The target was a DUF2911 domain-containing protein from Bacteroidota.

Target sequence: MKYLTTLLSTLLVSLFAFSTTIAQEVPNPRVSPTMISAITVNDTYVKVVYGMPFKNDREIFGQLVPFNEVWRTGANEATEITLTGDVDFGGSSVPAGHYALFTIPGPQEWTIILNNGLGQWGAFRYNQELDVARVTVPVENLEEVWEAFRIQLEDVDGVIHMMLRWDQTGVRVPITPLP

Starting nanobody (VHH), numbered sequentially along the chain: QVQLQESGGGLVQAGGSLRLSCAASGNTFSILPYGWYRQAPGKERELVASINPAGDTDYADSVKGRFTISRDNAKNTVYLQMNSLKPEDTAVYYCAAALELISSNFKYFYRDVDYWGQGTQVTVSS

Here is the predicted structure of the unmutated complex.
């Protein structure tokens, strides 16, 4: 009798202790995670923050993401890029700073846009008067499907290649640190 | 999961006004984009208005200047104020939510929709 009552009391306390865990209210993660890509080349730090959507058996460019319209370059909030030094951005001189990164996808080429309008959700408030650079780059047809939209930075002999890839479409922008 | 419930539909004379409400459940209301769609008999469902978490809005040409979409994060509610109603506005109106926006503009919002409400009837008599 004593051991059974002691065991039962110990079990109830243990169950109560486990069941009294206070749960914090935790928001669900976004279905398109926020991603960061960053690199330093010749003392210039470049960081890109973007939403990373997934293809999910959809037709992407020309369908989900229409051609010839300004795109947030990801999901949800507009993509943003940080430059800690002055750069040549695809042939345009761009001062150190923070910029929104918009794109205009086309079937054979994209326009890549750096813009002073920070903190935007999508491209609803895109204002071309705030552009600091517009660069046209050719589409690269990718051999494999990229399920997730990726923005990646690579050092190619002192030139940063910013590569945007999704589905079977890729583009790249050379970013050259300036003295 | 998001659950959407519309209200505020009814019969109204041409030139009148209605305010539709969409009550949304869940802990993500303030971070989701929403839209109002309508479907008239024998027609395809069409986007009428959209609003994103930053409060930016867009409208179909047929309703610009007459309809206003808004959101109240404290009440988890999206509204559609419909003024100067016309008989061609007669339809079932649906609230829609997306878990994310990827598309570039208003007319493609339907490609992002994840959740639909049950709909509320709006009838505009001449």
């Amino acid at each position: 009798m004593k051991y059974l009552t002691t065991l039962l009391s110990t079990l109830l306390v243990s169950l109560f202790a486990f069941s009294t865990t206070i749960a914090q209210e935790v928001p669900n993660p976004r279905v398109s995670p926020t991603m960061i890509s960053a690199i330093t080349v010749n003392d210039t730090y470049v960081k890109v923050v973007y939403g990373m959507p997934f293809k999910n058996d959809r037709e992407i460019f020309g369908q989900l993401v229409p051609f010839n319209e300004v795109w947030r370059t990801g999901a949800n909030e507009a993509t943003e890029i940080t430059l800690t030094g002055d750069v040549d951005f695809g042939g345009s001189s761009v001062p150190a700073g923070h910029y929104a990164l918009f794109t205009i996808p086309g079937p054979q080429e994209w326009t890549i846009i750096l813009n002073n309008g920070l903190g935007q959700w999508g491209a609803f408030r895109y204002n071309q008067e705030l552009d600091v650079a517009r660069v046209t780059v050719p589409v690269e047809n990718l051999e494999e499907v990229w399920e997730a939209f990726r923005i990646q930075l690579e050092d190619v002999d002192g030139v940063i290649h910013m590569m945007l890839r999704w589905d079977q479409t890729g583009v790249r922008v050379p970013i050259t640190p300036l003295p | 999961q998001v659950q959407l419930q519309e209200s505020g539909g009814g019969l109204v004379q041409a030139g009148g006004s209605l305010r539709l409400s969409c009550a949304a459940s869940g802990n993500t209301f303030s971070i989701l984009p929403y839209g109002w769609y309508r479907q008239a008999p024998g027609k395809e469902r069409e986007l009428v208005a959209s609003i994103n978490p930053a409060g930016d809005t867009d409208y179909a040409d047929s309703v610009k200047g007459r309809f206003t979409i808004s959101r109240d994060n404290a009440k988890n509610t999206v509204y559609l104020q419909m003024n100067s109603l016309k008989p061609e506005d007669t339809a079932v109106y649906y609230c829609a939510a997306a878990l994310e926006l990827i598309s570039s503009n208003f007319k493609y919002f339907y490609r992002d929709v994840d959740y639909w409400g049950q709909g509320t009837q709006v009838t505009v008599s001449s």

All structures and binding outcomes below were computational predictions, and none was measured.

The first trial made p.Leu101Ile in the binder's CDR3. Leu101 lay against target Trp121 and Phe124, with backbone hydrogen bonds to Arg72 and Asn76. As modelled, the substitution appeared to leave binding about unchanged, and it was not kept. Isoleucine retained the backbone bonds and Trp121 but traded Phe124 for side-chain contact with Arg72, perhaps an even exchange.

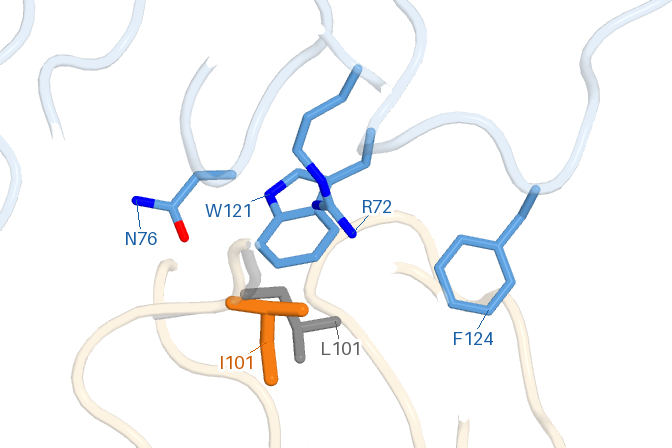
p.Leu101Ile beside target Arg72, Asn76, Trp121 and Phe124, with the old side chain gray, the new one orange and target residues blue. Each close-up shows one of several predicted models, with close polar atoms joined by dashes; a bond that most other predictions lack is treated as absent in the text.

The next trial, p.Leu101Phe, replaced the same leucine next to target Trp121 and Phe124. This binder was predicted to engage the target more tightly and became the working design. Phe101 kept the backbone bonds and reached Arg72, Trp121 and Phe124 together. A broad ring probably suited this patch of aromatic and arginine side chains.

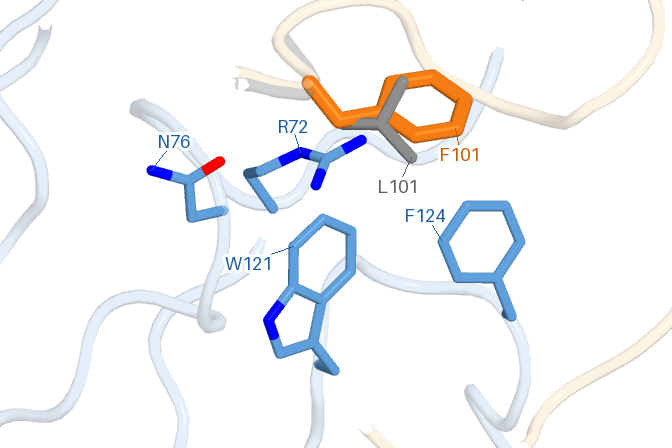
p.Leu101Phe with target Arg72, Asn76, Trp121 and Phe124.

p.Ile102Leu/p.Ser103Gly changed the following CDR3 positions. Ile102 nestled against target Pro53, Leu64 and Trp166, and Ser103 made a backbone hydrogen bond to Arg72. The predicted binding verdict was much worse, and the pair was dropped. Leu102 touched Ala75 instead of Trp166, and binder Arg111 lost its bond to target Gln63. New CDR1 contacts and a salt bridge from binder Asp112 to target Arg58 evidently did not compensate. This trial alone could not divide the blame.

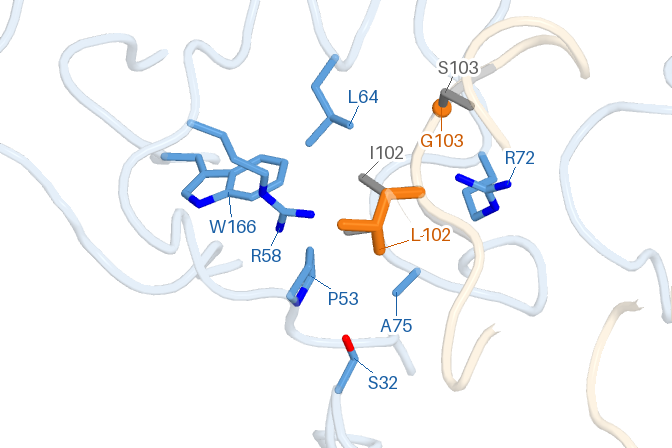
p.Ile102Leu/p.Ser103Gly with target Pro53, Arg58, Leu64, Arg72, Ala75 and Trp166.

p.Ile102Phe put a ring in place of the isoleucine touching target Pro53, Leu64 and Trp166. The prediction was a large setback, so Ile102 stayed. Phenylalanine kept those neighbours and added Arg58, Ile60, Val65 and Ala75, but the hydrogen bonds from binder Ser104 to target Glu69 and from Arg111 to Gln63 disappeared. The extra bulk may have shifted the rest of this version of CDR3.

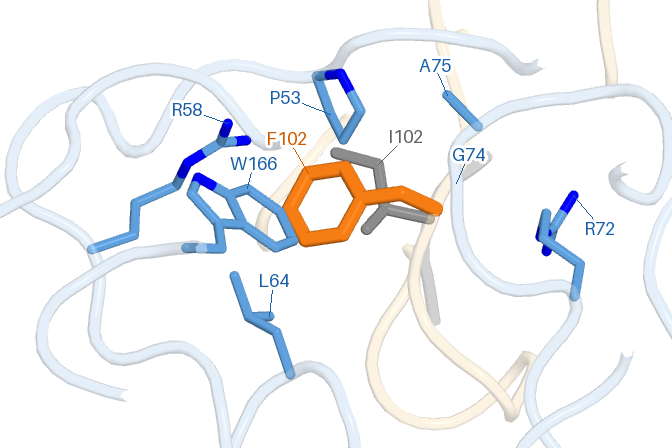
p.Ile102Phe with target Pro53, Arg58, Leu64, Ala75 and Trp166.

In p.Ser103Arg/p.Asp112Glu, the CDR3 residues replaced were the serine bonded through its backbone to target Arg72 and an aspartate that only grazed Leu64. The pair appeared to impair binding in the model and was discarded. Arg103 rested on Leu64 and Glu112 formed a salt bridge with Arg58, while binder Ser104, Tyr108 and Arg111 lost contacts with target Glu69, Pro66 and Gln63, respectively. Either longer side chain could have unsettled the loop.

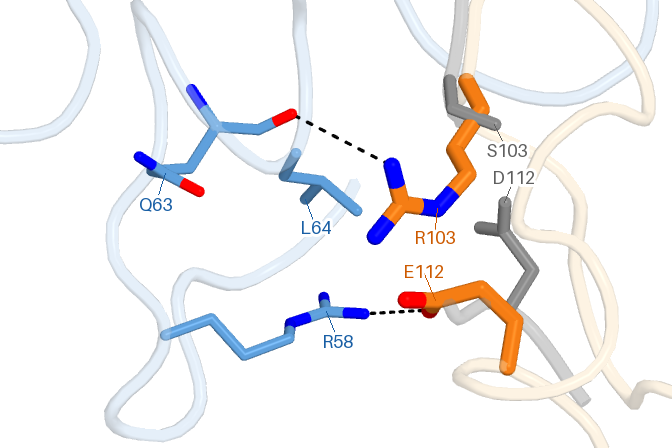
p.Ser103Arg/p.Asp112Glu with target Arg58, Gln63 and Leu64.

p.Ser103Gly was then tried alone, again at the residue bonded to target Arg72. The binder was expected to hold the target less tightly than the working design, which kept its serine. The backbone bond survived, so the contacts did not explain the loss; glycine may have made the loop too flexible. The milder drop suggested that Leu102 had added to the cost of the earlier pair.

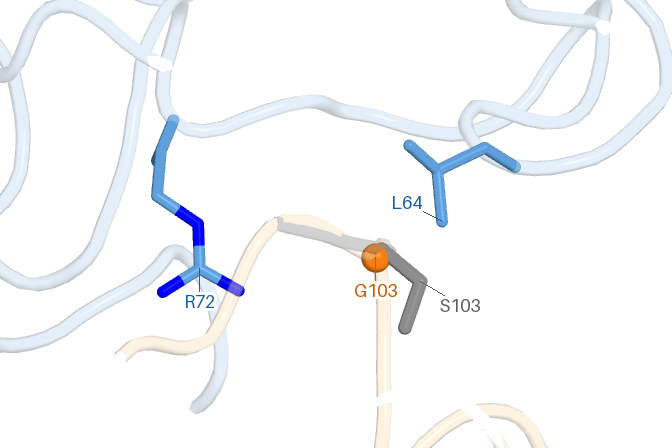
p.Ser103Gly with target Leu64 and Arg72.

p.Arg111Gly removed a CDR3 side chain that hydrogen-bonded to the backbone of target Gln63. Predicted binding worsened, and Arg111 was retained. Gly111 had no stable contact with the target, although binder Ile102 gained a backbone bond to Arg72. The lost bond, added flexibility or both were plausible causes.

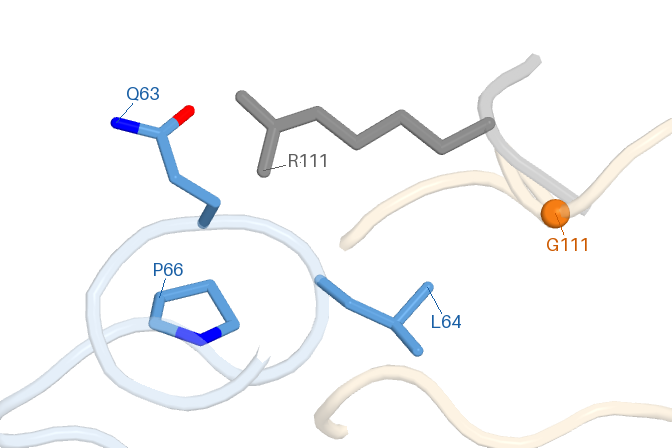
p.Arg111Gly with target Gln63, Leu64 and Pro66.

p.Leu99Arg/p.Asp112Met altered both ends of CDR3, where Leu99 touched target Val31 and Asp112 brushed Leu64. The computed result was an improvement, and both substitutions entered the working design. Arg99 still lay against Val31, Met112 sat loosely by Arg58 and Leu64, and binder Lys107 gained a salt bridge to target Glu69. That bridge may have helped, as may an uncharged side chain beside Leu64, but neither substitution could be credited alone.

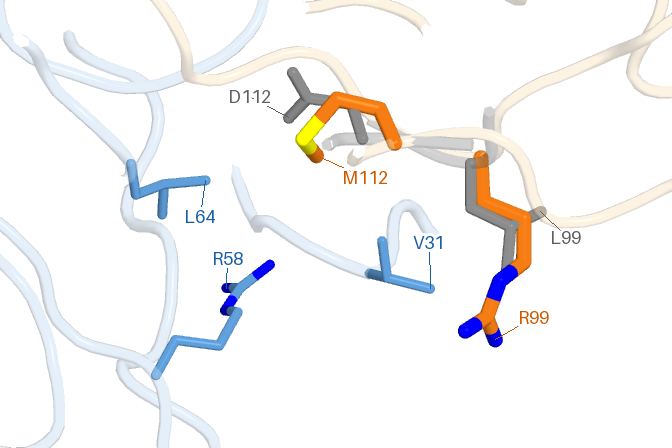
p.Leu99Arg/p.Asp112Met with target Val31, Arg58 and Leu64.

p.Ala54Asp changed a CDR2 residue that touched target Trp121 and made a backbone hydrogen bond to Arg125. Modelled binding appeared essentially unaffected, and Ala54 stayed. Aspartate kept both contacts and added a bond to the Trp121 backbone. That gain was possibly offset elsewhere, as binder Phe101 left target Phe124, Lys107 lost its bridge to Glu69 and Arg111 its bond to Gln63.

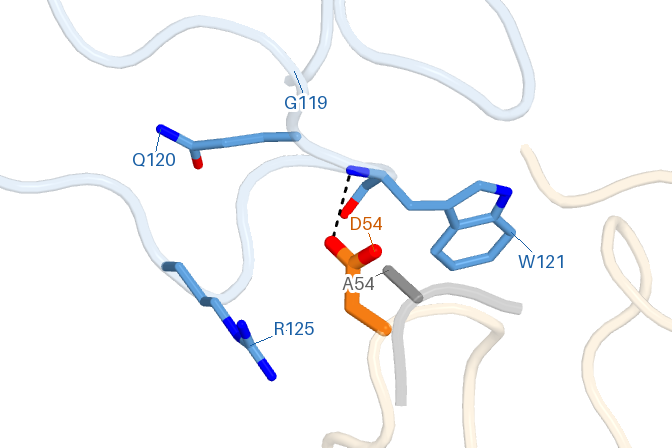
p.Ala54Asp with target Gly119, Gln120, Trp121 and Arg125.

p.Tyr108Asp replaced a CDR3 tyrosine that lay on target Pro66 and Glu69 and hydrogen-bonded to the latter. The binder bearing it was predicted to engage less tightly and was set aside. Asp108 hardly reached Pro66, and the Lys107 bridge to target Glu69 vanished, as did the contact of binder Asp56 with target Phe124. A short acid probably both covered the proline poorly and repelled Glu69.

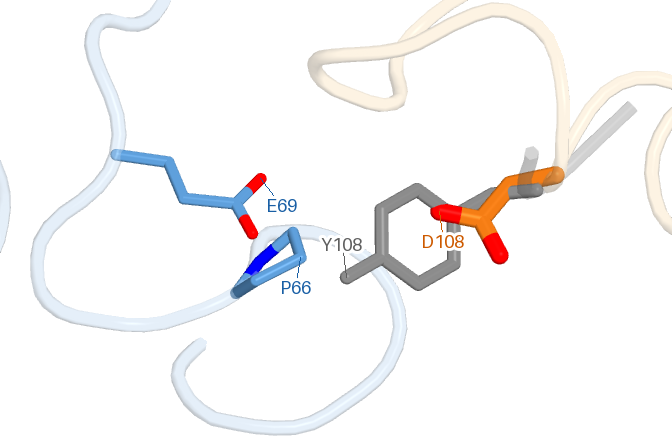
p.Tyr108Asp with target Pro66 and Glu69.

p.Gly26Tyr/p.Phe101Ala combined a change at a CDR1 glycine that skimmed target Glu25 with removal of the CDR3 ring lying on Trp121 and Phe124. The computed verdict on binding was much worse, and neither was kept. Tyr26 touched and hydrogen-bonded to target Asn28. Ala101 held its backbone bonds and Trp121 but lost Phe124, and binder Ser104, Lys107 and Arg111 lost their polar links to target Glu69 and Gln63. Losing the ring was a likely contributor, given the earlier gain from Phe101, though it was not isolated.

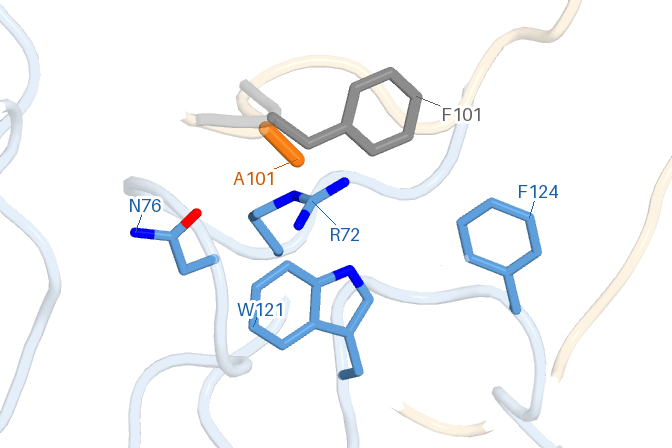
p.Phe101Ala with target Arg72, Asn76, Trp121 and Phe124.

In p.Thr28Leu/p.Pro53Thr, the binder's CDR1 threonine had only a glancing contact with target Asn28, while its CDR2 proline rested on Trp121. The pair was a predicted setback and was dropped. Leu28 made no lasting contact, and Thr53 hydrogen-bonded to Trp121 instead of stacking on it. Proline's rigid, nonpolar ring may have suited the tryptophan better, but Leu28 could also have contributed.

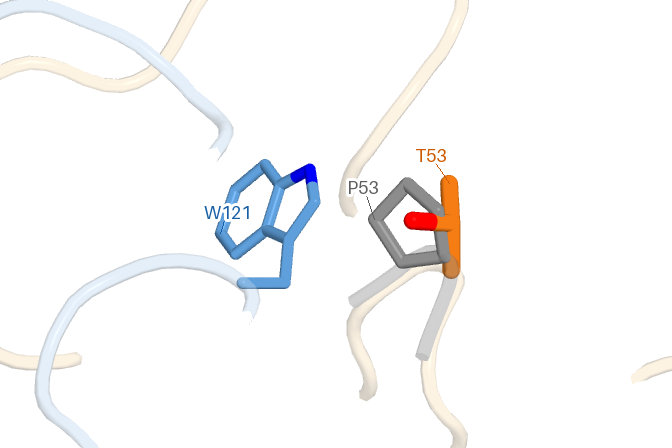
p.Pro53Thr in the binder with target Trp121.

p.Ile102Phe was tried again, now alongside Arg99 and Met112, with Ile102 still against target Pro53, Leu64 and Trp166. This time the model left binding about the same, and isoleucine was retained. The ring made the same wider contacts as before. Binder Tyr108 picked up target Gln63 and Leu64, while the Lys107 bridge and Arg111 bond were lost. Ser104 lost no bond this time, so the ring's cost seemed to depend on how the surrounding loop adjusted.

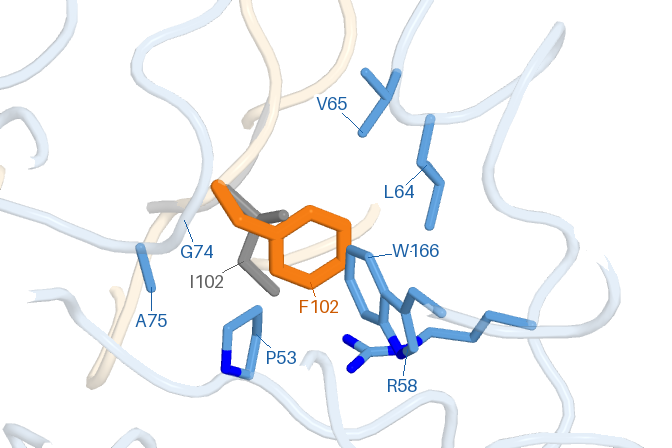
p.Ile102Phe with target Pro53, Arg58, Leu64, Val65, Ala75 and Trp166.

p.Arg99Gln removed the charge from the CDR3 residue touching target Val31. The binder was predicted to engage about as tightly as the working design, which kept Arg99. Glutamine touched Val31 just as leucine and arginine had. The contact therefore probably relied on the carbon stem of the side chain, with no need for a positive charge.

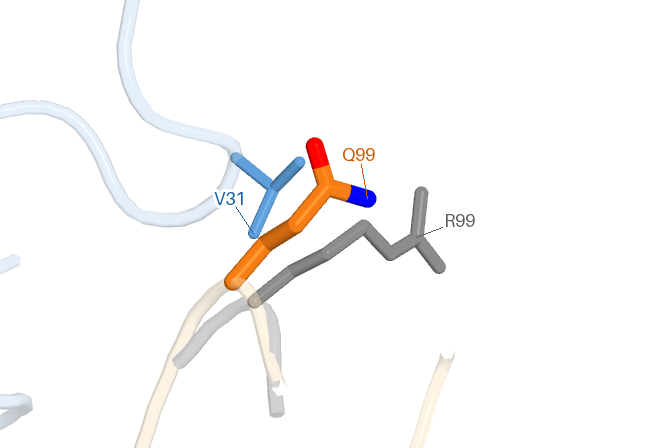
p.Arg99Gln with target Val31.

p.Lys107Arg exchanged the CDR3 lysine that formed a salt bridge with target Glu69. Predicted binding improved, and Arg107 joined the working design. The bridge had the same partner, so no new contact explained the gain. Arginine's flat guanidinium group may have paired with the carboxylate more favorably.

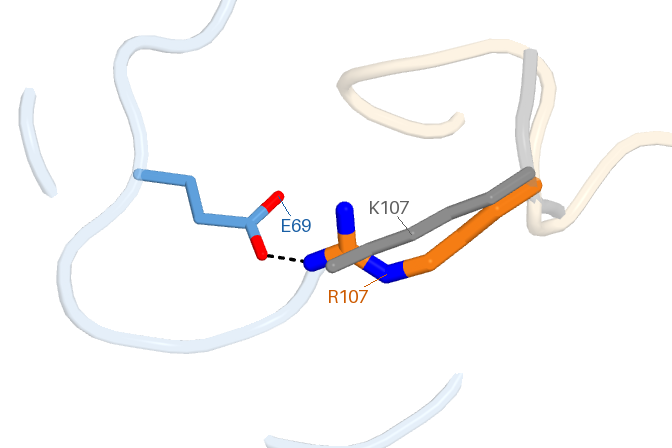
p.Lys107Arg with target Glu69.

p.Pro53Ala changed only the binder's CDR2 proline, which rested on target Trp121. The prediction was a setback, and proline stayed. Ala53 still touched Trp121, but binder Leu32 in CDR1 came away from target Asn76 and Trp121. Together with the threonine trial, this suggested that proline helped shape the binder surface around the tryptophan.

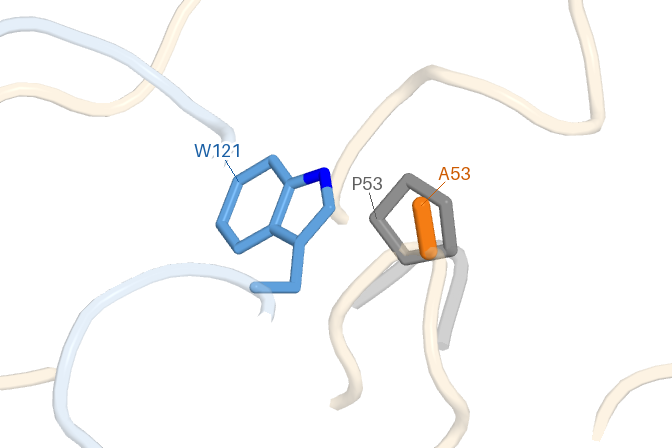
p.Pro53Ala in the binder with target Trp121.

p.Phe101Asp/p.Ile102Phe replaced the adjacent CDR3 residues that touched target Trp121 and Phe124, and target Pro53, Leu64 and Trp166, respectively. The pair appeared to impair modelled binding and was not kept. Asp101 formed a salt bridge with Arg72 and a hydrogen bond to Trp121 but gave up Phe124, while Phe102 again spread across its site. Binder Leu32, Ala54 and Ser104 lost contacts with target Asn76, Trp121 and Glu69, respectively. Burying an acid among aromatics may have been costly, although the variable effect of Phe102 left the cause uncertain.

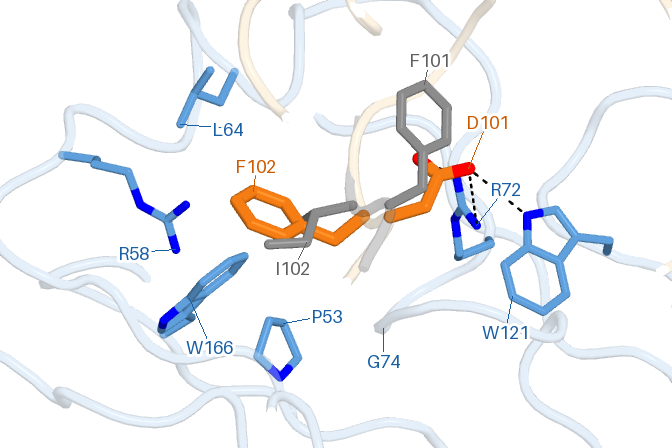
p.Phe101Asp/p.Ile102Phe with target Pro53, Arg58, Leu64, Arg72, Trp121 and Trp166.

The best design overall carried p.Leu99Arg/p.Leu101Phe/p.Lys107Arg/p.Asp112Met. It was predicted to bind far better than the starting nanobody, with a confidently modelled interface.

Final sequence: QVQLQESGGGLVQAGGSLRLSCAASGNTFSILPYGWYRQAPGKERELVASINPAGDTDYADSVKGRFTISRDNAKNTVYLQMNSLKPEDTAVYYCAAAREFISSNFRYFYRMVDYWGQGTQVTVSS

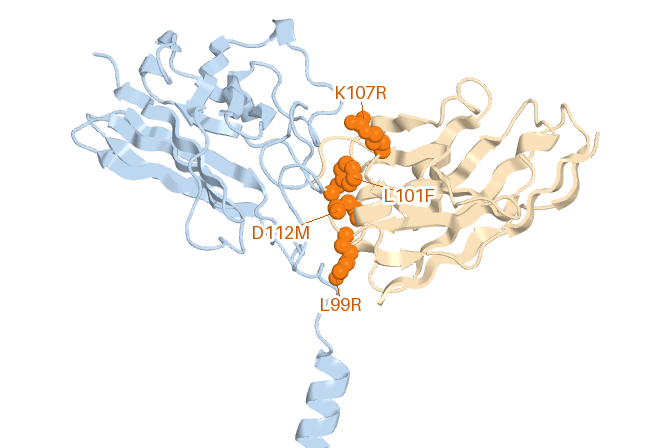
The whole final complex, with the target pale blue, the binder pale orange and the side chains that differ from the start as orange spheres.

The predictions favored a binder that gripped this loop-rich site mainly through CDR3, with backbone bonds from positions 101 to 103 to target Trp71, Arg72 and Asn76. They preferred an aromatic ring at 101 against target Trp121 and Phe124, isoleucine at 102 against target Pro53, Leu64 and Trp166, and serine at 103. Target Glu69 was best served by Arg107, supported by hydrogen bonds from Ser104 and Asn105, with Tyr108 covering target Pro66 nearby. Arg111 was worth keeping, Met112 was favored only as part of a pair, and position 99 accepted arginine or glutamine beside target Val31. In CDR2, the models favored the binder's Pro53 against Trp121, while Asp56, never varied, bridged to target Arg125.

The predictions argued against glycine at 103 or 111, an acid at 108 and replacement of the binder's Pro53. Less directly, they disfavored a small or acidic residue at 101, leucine at 102 and arginine at 103. Phenylalanine at 102 was neutral at best. Added contacts often brought no predicted gain when others around the loop were lost.